Client: The bacterial type VI secretion tube protein Hcp presents an exposed strand edge, flanked by greasy and charged side chains. How does a binder satisfy those backbone hydrogen bonds while fitting the mixed surface around them?

The target sequence is: MAVDMFLQIEGIAGDSTDSKHAKWIEILSYTHSIVQSSGGAASAQGTHAGGRADFSDFSLVKRLDSSSPTLIKFVCDAKPIPTITFELCRAMGEKTCFMKYILVDSIISSYRPSGHSQGEDMVPLEELSFRFGDIKFEYTPTDPRSGGKSGPAIKSGWSTIENKPL

My starting 72-residue minibinder is: SRARLRLLRALARMVLRRLRREIAALPNPEPRYEVRNGVIVVTVRQGDRTAIHHAGFPGLDRDELRAAIRSS

Computed backbone of the complex, before any changes:
Amino acid sequence: MAVDMFLQIEGIAGDSTDSKHAKWIEILSYTHSIVQSSGGAASAQGTHAGGRADFSDFSLVKRLDSSSPTLIKFVCDAKPIPTITFELCRAMGEKTCFMKYILVDSIISSYRPSGHSQGEDMVPLEELSFRFGDIKFEYTPTDPRSGGKSGPAIKSGWSTIENKPL
Amino acid sequence: SRARLRLLRALARMVLRRLRREIAALPNPEPRYEVRNGVIVVTVRQGDRTAIHHAGFPGLDRDELRAAIRSS
């Protein structure tokens, strides 16, 4: 099942014309990772089972669009961004946005315009990453047949600074 | 369009090749590649360490994502 991806950065408009994401930024790909290591020596003396949960910066690939000049300015200024919202939506059916990431108190940690893209729609690609203070997750269960909502959103969050739940 | 899908397939292969190289550099990695909810999920275990990587490519369906995993 194909997924559409949309990014909203507070204060920055993109080119999306999607009915639910007007002026959001359309995303071509994303990556993020979470690493949990057990505390070996600490677990021999302590009671907690795991060490630190380490989050990678949240990384995205997008086309050059209306957001690009402002993104460059934010990088140069190291401007704090209160809220970044990233949504994964079903591409067909009811087009439910089944996964939502909310990055709180973020900065743009890298911005890399690409000199090349493939194909005849030669709009350059840009790589963008965020370092965040908090990350919130919202998952909406969907019916596998229709892709429509099958239950209420399930929410959780984590503070990367304090290494604990929100 | 066909050009957009060609771009997304190429991007998926490039990102997955990069990730495979990073994983191959780890000591004794035990990777597992899956497609869940239209997203590629790679779980890498190394003893008591677990890393979970997500990579998404809009417009690619499940079969195309699986093909990108096989060809990377």

Consultant: It lays its third strand along that edge and rests its first helix on the neighboring sheet. All structures and binding changes here are computed, not measured.

Client: Binder Ala55 only grazes target Tyr30 and Thr31. How would binding shift with alanine 55 to isoleucine?

Consultant: It is predicted to strengthen greatly, so this becomes the baseline. Ile55 still only grazes that pair, so contacts don't explain the gain. Isoleucine's preference for strands may steady the pairing edge.

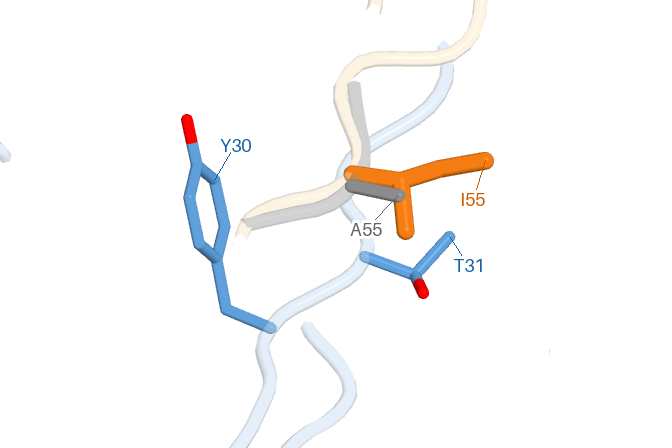
Alanine 55 to isoleucine beside target Tyr30 and Thr31, with the old side chain gray, the new orange and target residues blue. Dashes in these pictures mark polar contacts in a single prediction; the discussion ignores those that don't recur across predictions.

Client: Consider arginine 4 to leucine, threonine 50 to serine and alanine 51 to isoleucine. Helix residue Arg4 brushes target Asp4, Thr50 pairs backbones with target Gln36, and Ala51 skims target Ile34 and Val35. Better or worse?

Consultant: Far worse in the prediction, with no reliable bound arrangement. Serine may weaken the strand or isoleucine crowd it, but the swaps can't be separated.

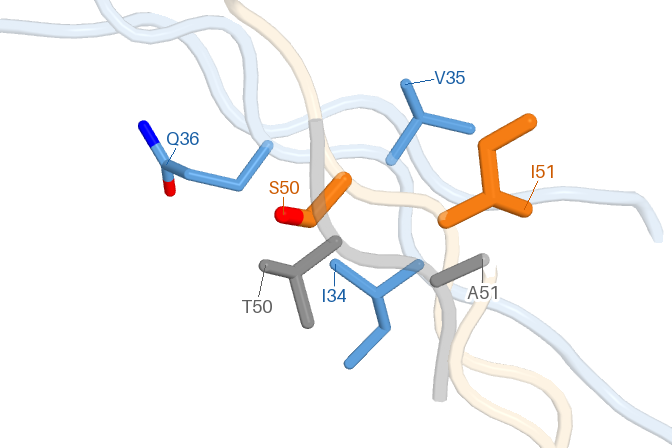
Threonine 50 to serine and alanine 51 to isoleucine, with target Ile34, Val35 and Gln36.

Client: Rate asparagine 37 to tryptophan, arginine 49 to threonine and glycine 56 to tryptophan. Loop residue Asn37 lightly touches target Met1, Val3, Phe98 and Tyr139, Arg49 rests on target Val35, and Gly56 pairs backbones with target Tyr30.

Consultant: They hurt predicted binding badly, leaving no credible placement. Tryptophan may not fit at binder position 56, though the other swaps could contribute.

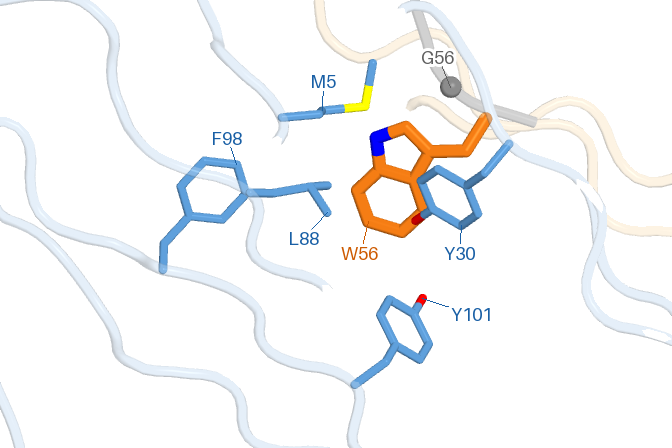
Glycine 56 to tryptophan among target Met5, Tyr30, Leu88, Phe98 and Tyr101.

Client: Take isoleucine 55 to leucine, phenylalanine 57 to methionine and proline 58 to histidine. Ile55 grazes target Tyr30 and Thr31, Phe57 meets target Ser29, and loop residue Pro58 lies against target Met5 and Leu28. Tighter or looser?

Consultant: Tighter, as modelled, and all three join the baseline. Leu55 and Met57 keep similar contacts. His58 hydrogen-bonds to target Asp4 and pairs backbones with target Leu28, which may outweigh some packing lost elsewhere. Unlike proline, histidine has a backbone NH to donate, although its contribution isn't isolated.

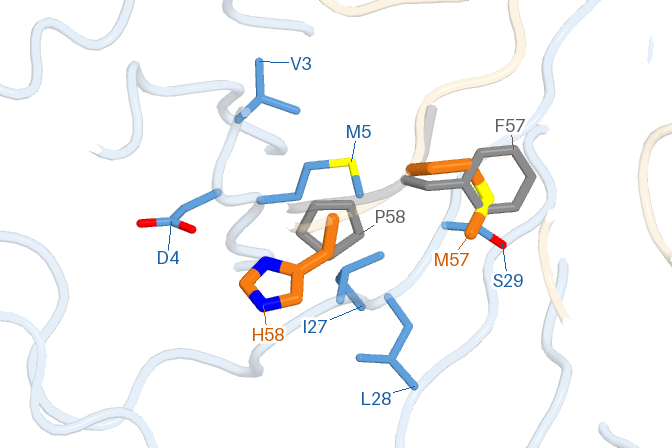
Proline 58 to histidine and phenylalanine 57 to methionine, near target Asp4, Met5, Leu28 and Ser29.

Client: In the helix, Leu7 brushes target Arg63 and Leu125, and Leu8 skims target Leu28. Arg18 forms a salt bridge with target Glu127, near the like-charged target Arg112. What would leucine 7 to phenylalanine, leucine 8 to valine and arginine 18 to leucine do?

Consultant: Binding is expected to weaken. Phe7 gains packing against target Leu28, Gln118 and Leu125, but Val8 stays marginal and Leu18 has no steady partner. Losing the salt bridge may cost more than the ring earns.

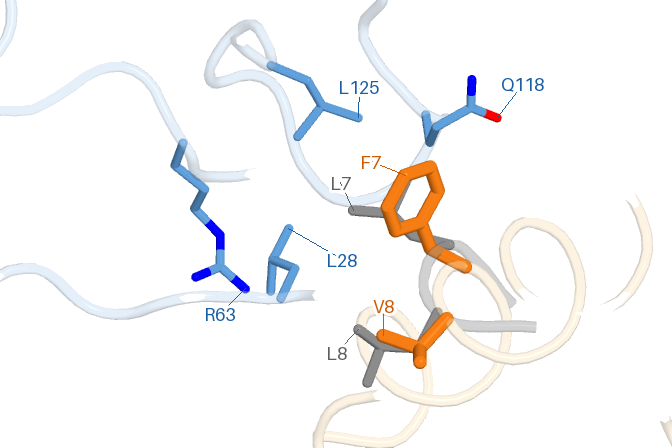
Leucine 7 to phenylalanine and leucine 8 to valine, with target Leu28, Arg63, Gln118 and Leu125.

Client: Should I order methionine 14 to asparagine, arginine 49 to valine and methionine 57 to tyrosine? The old residues touch target His116, Val35 and Ser29, respectively.

Consultant: Predicted binding is about the same, so the baseline stands. Asn14 loses its contact, Val49 shifts to target Ser37, and Tyr57 keeps target Ser29. Gains and losses may cancel.

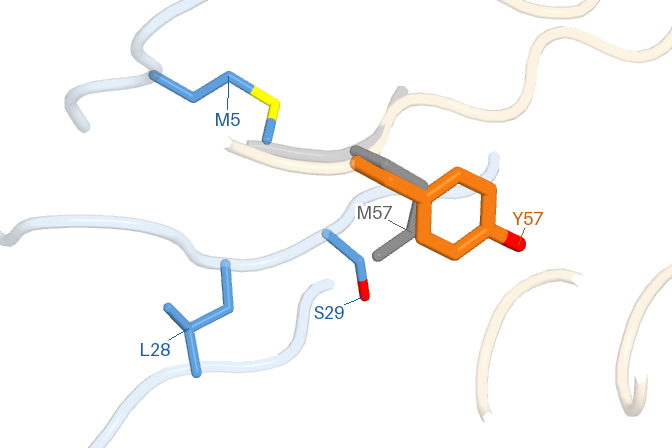
Methionine 57 to tyrosine beside target Met5, Leu28 and Ser29.

Client: In the binder's loops, Asp48 pairs backbones with target Ser38, while Leu60 and Asp61 graze target Ala2. Do aspartate 48 to leucine, leucine 60 to phenylalanine and aspartate 61 to glutamate help or hurt?

Consultant: They hurt computed binding. Leu48 still bonds to target Ser38, Phe60 makes only light contact, and Glu61 bonds to the backbone of target Met1 and Ala2. Binder Met57 loses target Ser29, but the contacts give no clear explanation.

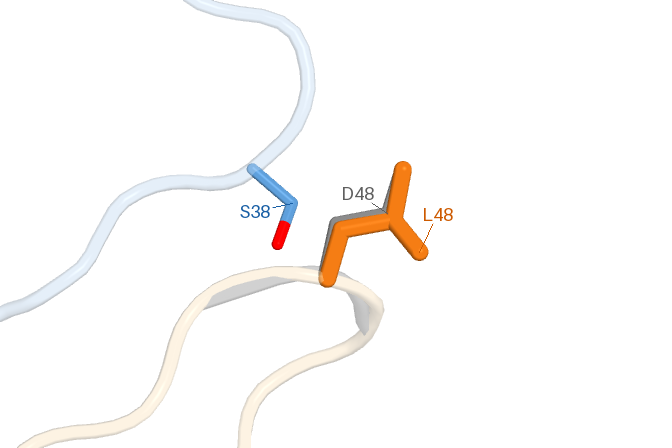
Aspartate 48 to leucine beside target Ser38.

Client: Is the variant with methionine 14 to threonine, arginine 18 to tyrosine and leucine 55 to tryptophan tighter or looser? Met14 touches target His116, Arg18 pairs with target Glu127, and Leu55 skims target Tyr30 and Thr31.

Consultant: Much looser by prediction, with no trustworthy complex. The lost charge pair or the added bulk on the strand could be responsible.

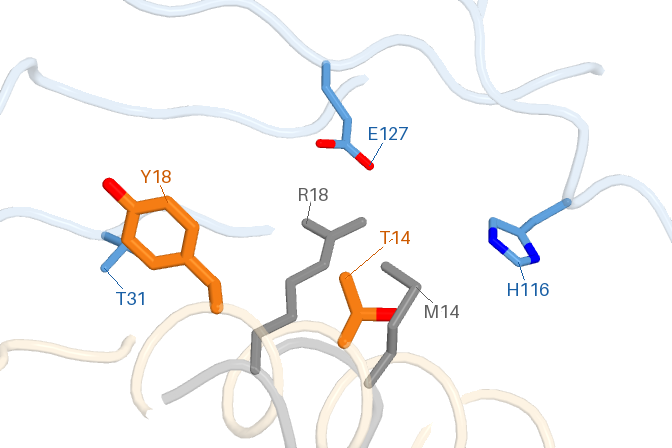
Arginine 18 to tyrosine and methionine 14 to threonine, laid onto the baseline's pose near target Thr31, His116 and Glu127.

Client: Binder Thr50 pairs backbones with target Gln36. How would threonine 50 to isoleucine alone shift binding?

Consultant: No real shift is predicted, and threonine stays. The pairing survives, though binder Asp48 loses its own with target Ser38. Both side chains are beta-branched, which probably suits the strand equally.

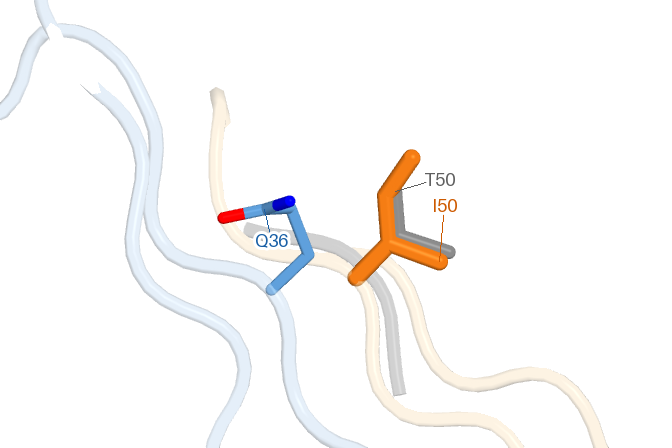
Threonine 50 to isoleucine beside target Gln36.

Client: Would arginine 18 to valine, isoleucine 52 to tyrosine and aspartate 61 to valine bind better or worse? Arg18 bridges to target Glu127, Ile52 pairs backbones with target Ile34, and Asp61 brushes target Ala2.

Consultant: Far worse, as modelled, without a dependable placement. Removing the salt bridge is again a suspect, as is crowding by tyrosine.

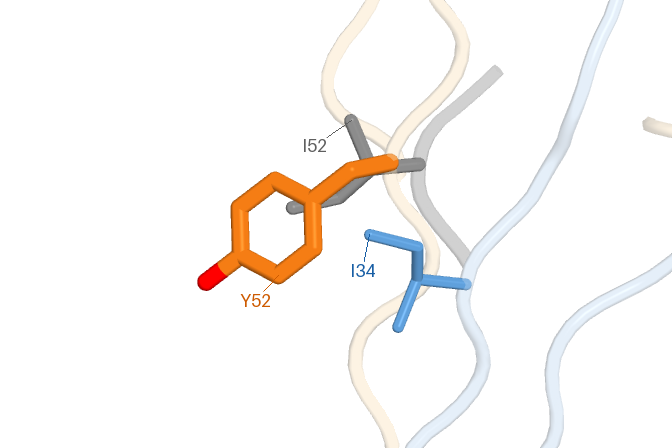
Isoleucine 52 to tyrosine beside target Ile34.

Client: Rate leucine 11 to tyrosine, alanine 51 to valine and glycine 56 to serine. Helix residue Leu11 sits against target Leu28 and Val61, Ala51 grazes target Ile34 and Val35, and Gly56 pairs with target Tyr30.

Consultant: They hurt predicted binding severely, and no convincing complex emerges. Each swap adds bulk, so crowding is plausible, but I can't say where.

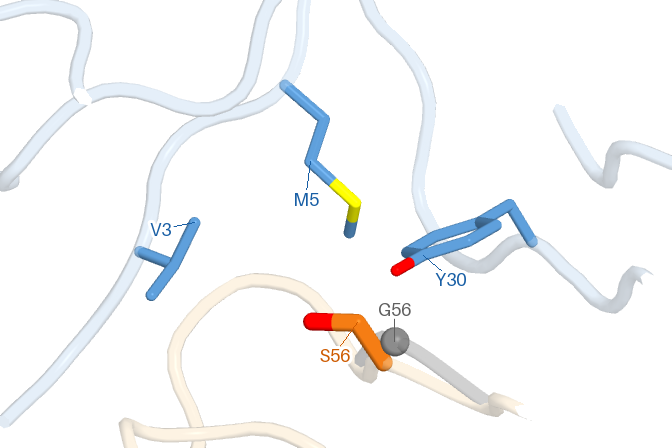
Glycine 56 to serine near target Val3, Met5 and Tyr30.

Client: Consider valine 15 to histidine, methionine 57 to valine and histidine 58 to alanine. Helix residue Val15 skims target Ser29 and Thr31, Met57 touches target Ser29, and His58 bonds to target Asp4 and Leu28. Tighter or looser?

Consultant: Predicted tighter, making this the baseline. His15 hydrogen-bonds to target Ser29 and lies against target Thr31, while Val57 touches only lightly. Ala58 loses target Asp4 but keeps the backbone bond to target Leu28. A polar ring may suit those two hydroxyl-bearing residues, though no swap earns sole credit.

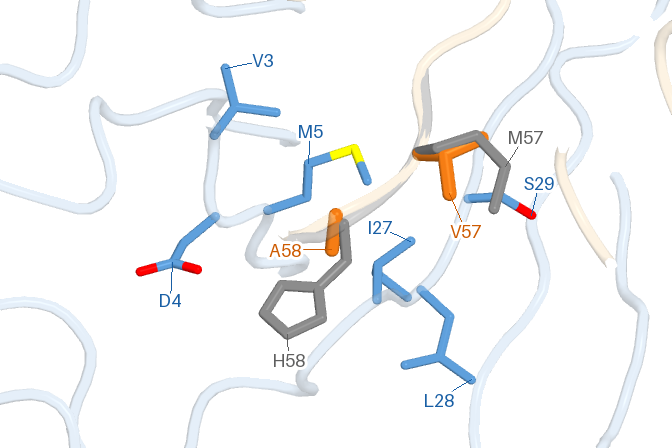
Histidine 58 to alanine and methionine 57 to valine, near target Asp4, Met5, Leu28 and Ser29.

Client: Binder His54 rests on target Tyr30 and pairs backbones with target His32. How would histidine 54 to glutamate change binding?

Consultant: It is expected to hold about level, so histidine stays. Glu54 keeps both contacts and adds hydrogen bonds to target Tyr30 and Tyr101. The cost of stripping water from its charge may offset them.

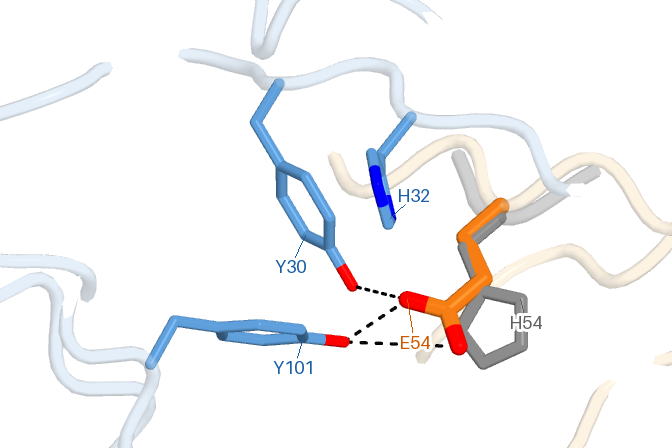
Histidine 54 to glutamate with target Tyr30, His32 and Tyr101.

Client: Is it worth ordering isoleucine 52 to valine, histidine 54 to phenylalanine and leucine 55 to isoleucine? Ile52 pairs with target Ile34, His54 meets target Tyr30 and His32, and Leu55 now presses on target Thr31.

Consultant: Computed binding is about the same, leaving the baseline unchanged. Those contacts persist, and Phe54 adds packing against target His32. Preserved backbone pairing probably matters most here.

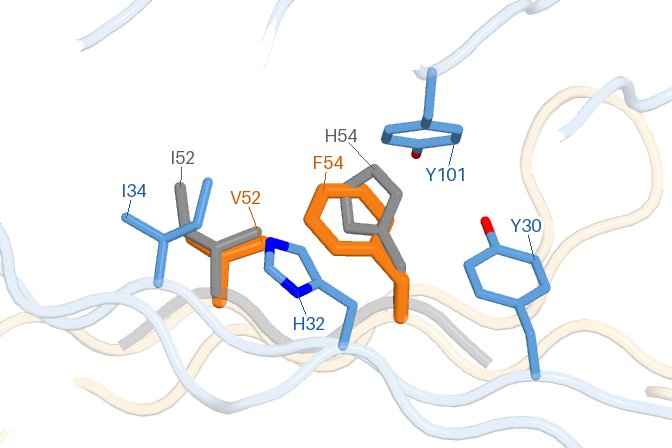
Histidine 54 to phenylalanine and isoleucine 52 to valine, with target Tyr30, His32, Ile34 and Tyr101.

Client: Gln46, in the binder's second strand, has no lasting target contact. Does glutamine 46 to asparagine help, hurt or neither?

Consultant: It is predicted to be neutral and isn't kept. Asn46 also lacks a target partner, which likely explains that.

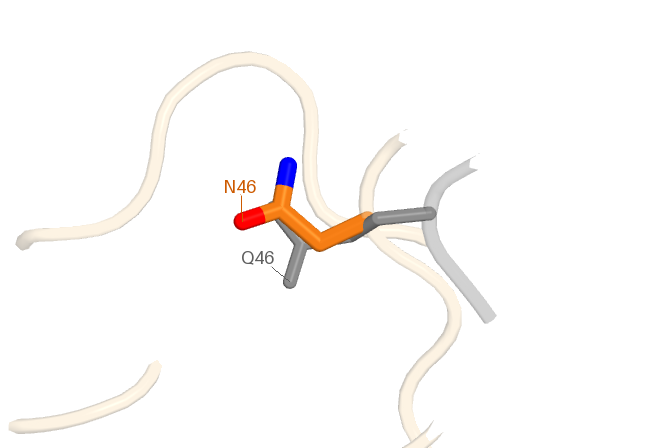
Glutamine 46 to asparagine, with no target residue close enough to draw.

Client: Leu7 touches target Leu125, second-strand Val39 touches target Tyr30, and Gly56 pairs with that tyrosine's backbone. Tighter or looser with leucine 7 to glutamine, valine 39 to leucine and glycine 56 to isoleucine?

Consultant: Far looser in the prediction. Gln7 meets target Met122 and Leu125, and Leu39 loses contact. Ile56 keeps the backbone bond and presses against target Val3, Met5, Tyr30 and Leu88. That extra packing may bring strain, although the other swaps could also be costly.

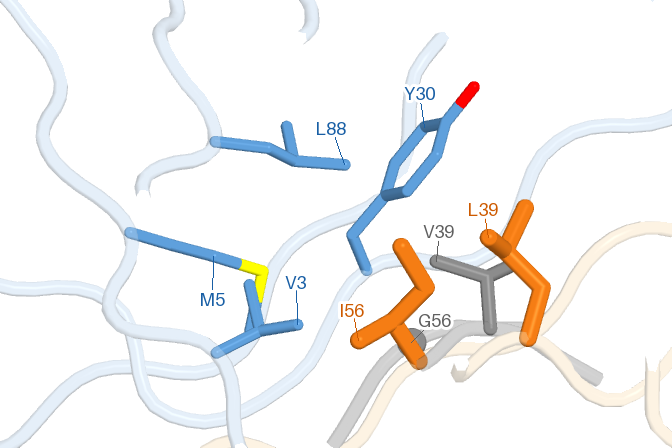
Glycine 56 to isoleucine and valine 39 to leucine, with target Val3, Met5, Tyr30 and Leu88.

Client: Which design ranks best overall?

Consultant: The baseline carrying His15, Leu55, Val57 and Ala58. It is predicted to bind far better than the start, with a confidently modelled interface.

Its sequence is: SRARLRLLRALARMHLRRLRREIAALPNPEPRYEVRNGVIVVTVRQGDRTAIHHLGVAGLDRDELRAAIRSS

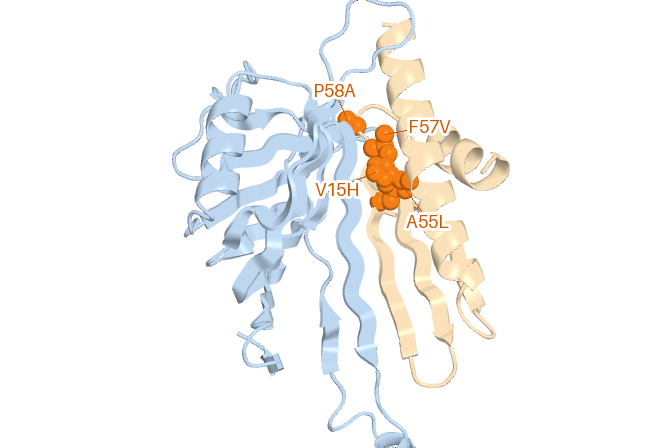
The final complex, with the target pale blue, the binder pale orange and side chains that differ from the start as orange spheres.

Client: What does this target want from a binder?

Consultant: The predictions favor a strand whose positions 50, 52, 54 and 56 pair backbones with target Gln36, Ile34, His32 and Tyr30. The first three tolerate some side-chain variety. Binder position 55 favors isoleucine over alanine, the only gain traced to a single swap, and leucine also appears to serve. Position 58 seems to need a backbone NH more than a large side chain.

On the binder's helix, the favored design has leucines at 7, 8 and 11 covering target Leu125, Leu28 and Val61, histidine at 15 for target Ser29, and arginine at 18 for target Glu127. Avoid replacing binder Gly56 or Arg18: every variant that does so loses predicted binding, though always alongside other swaps.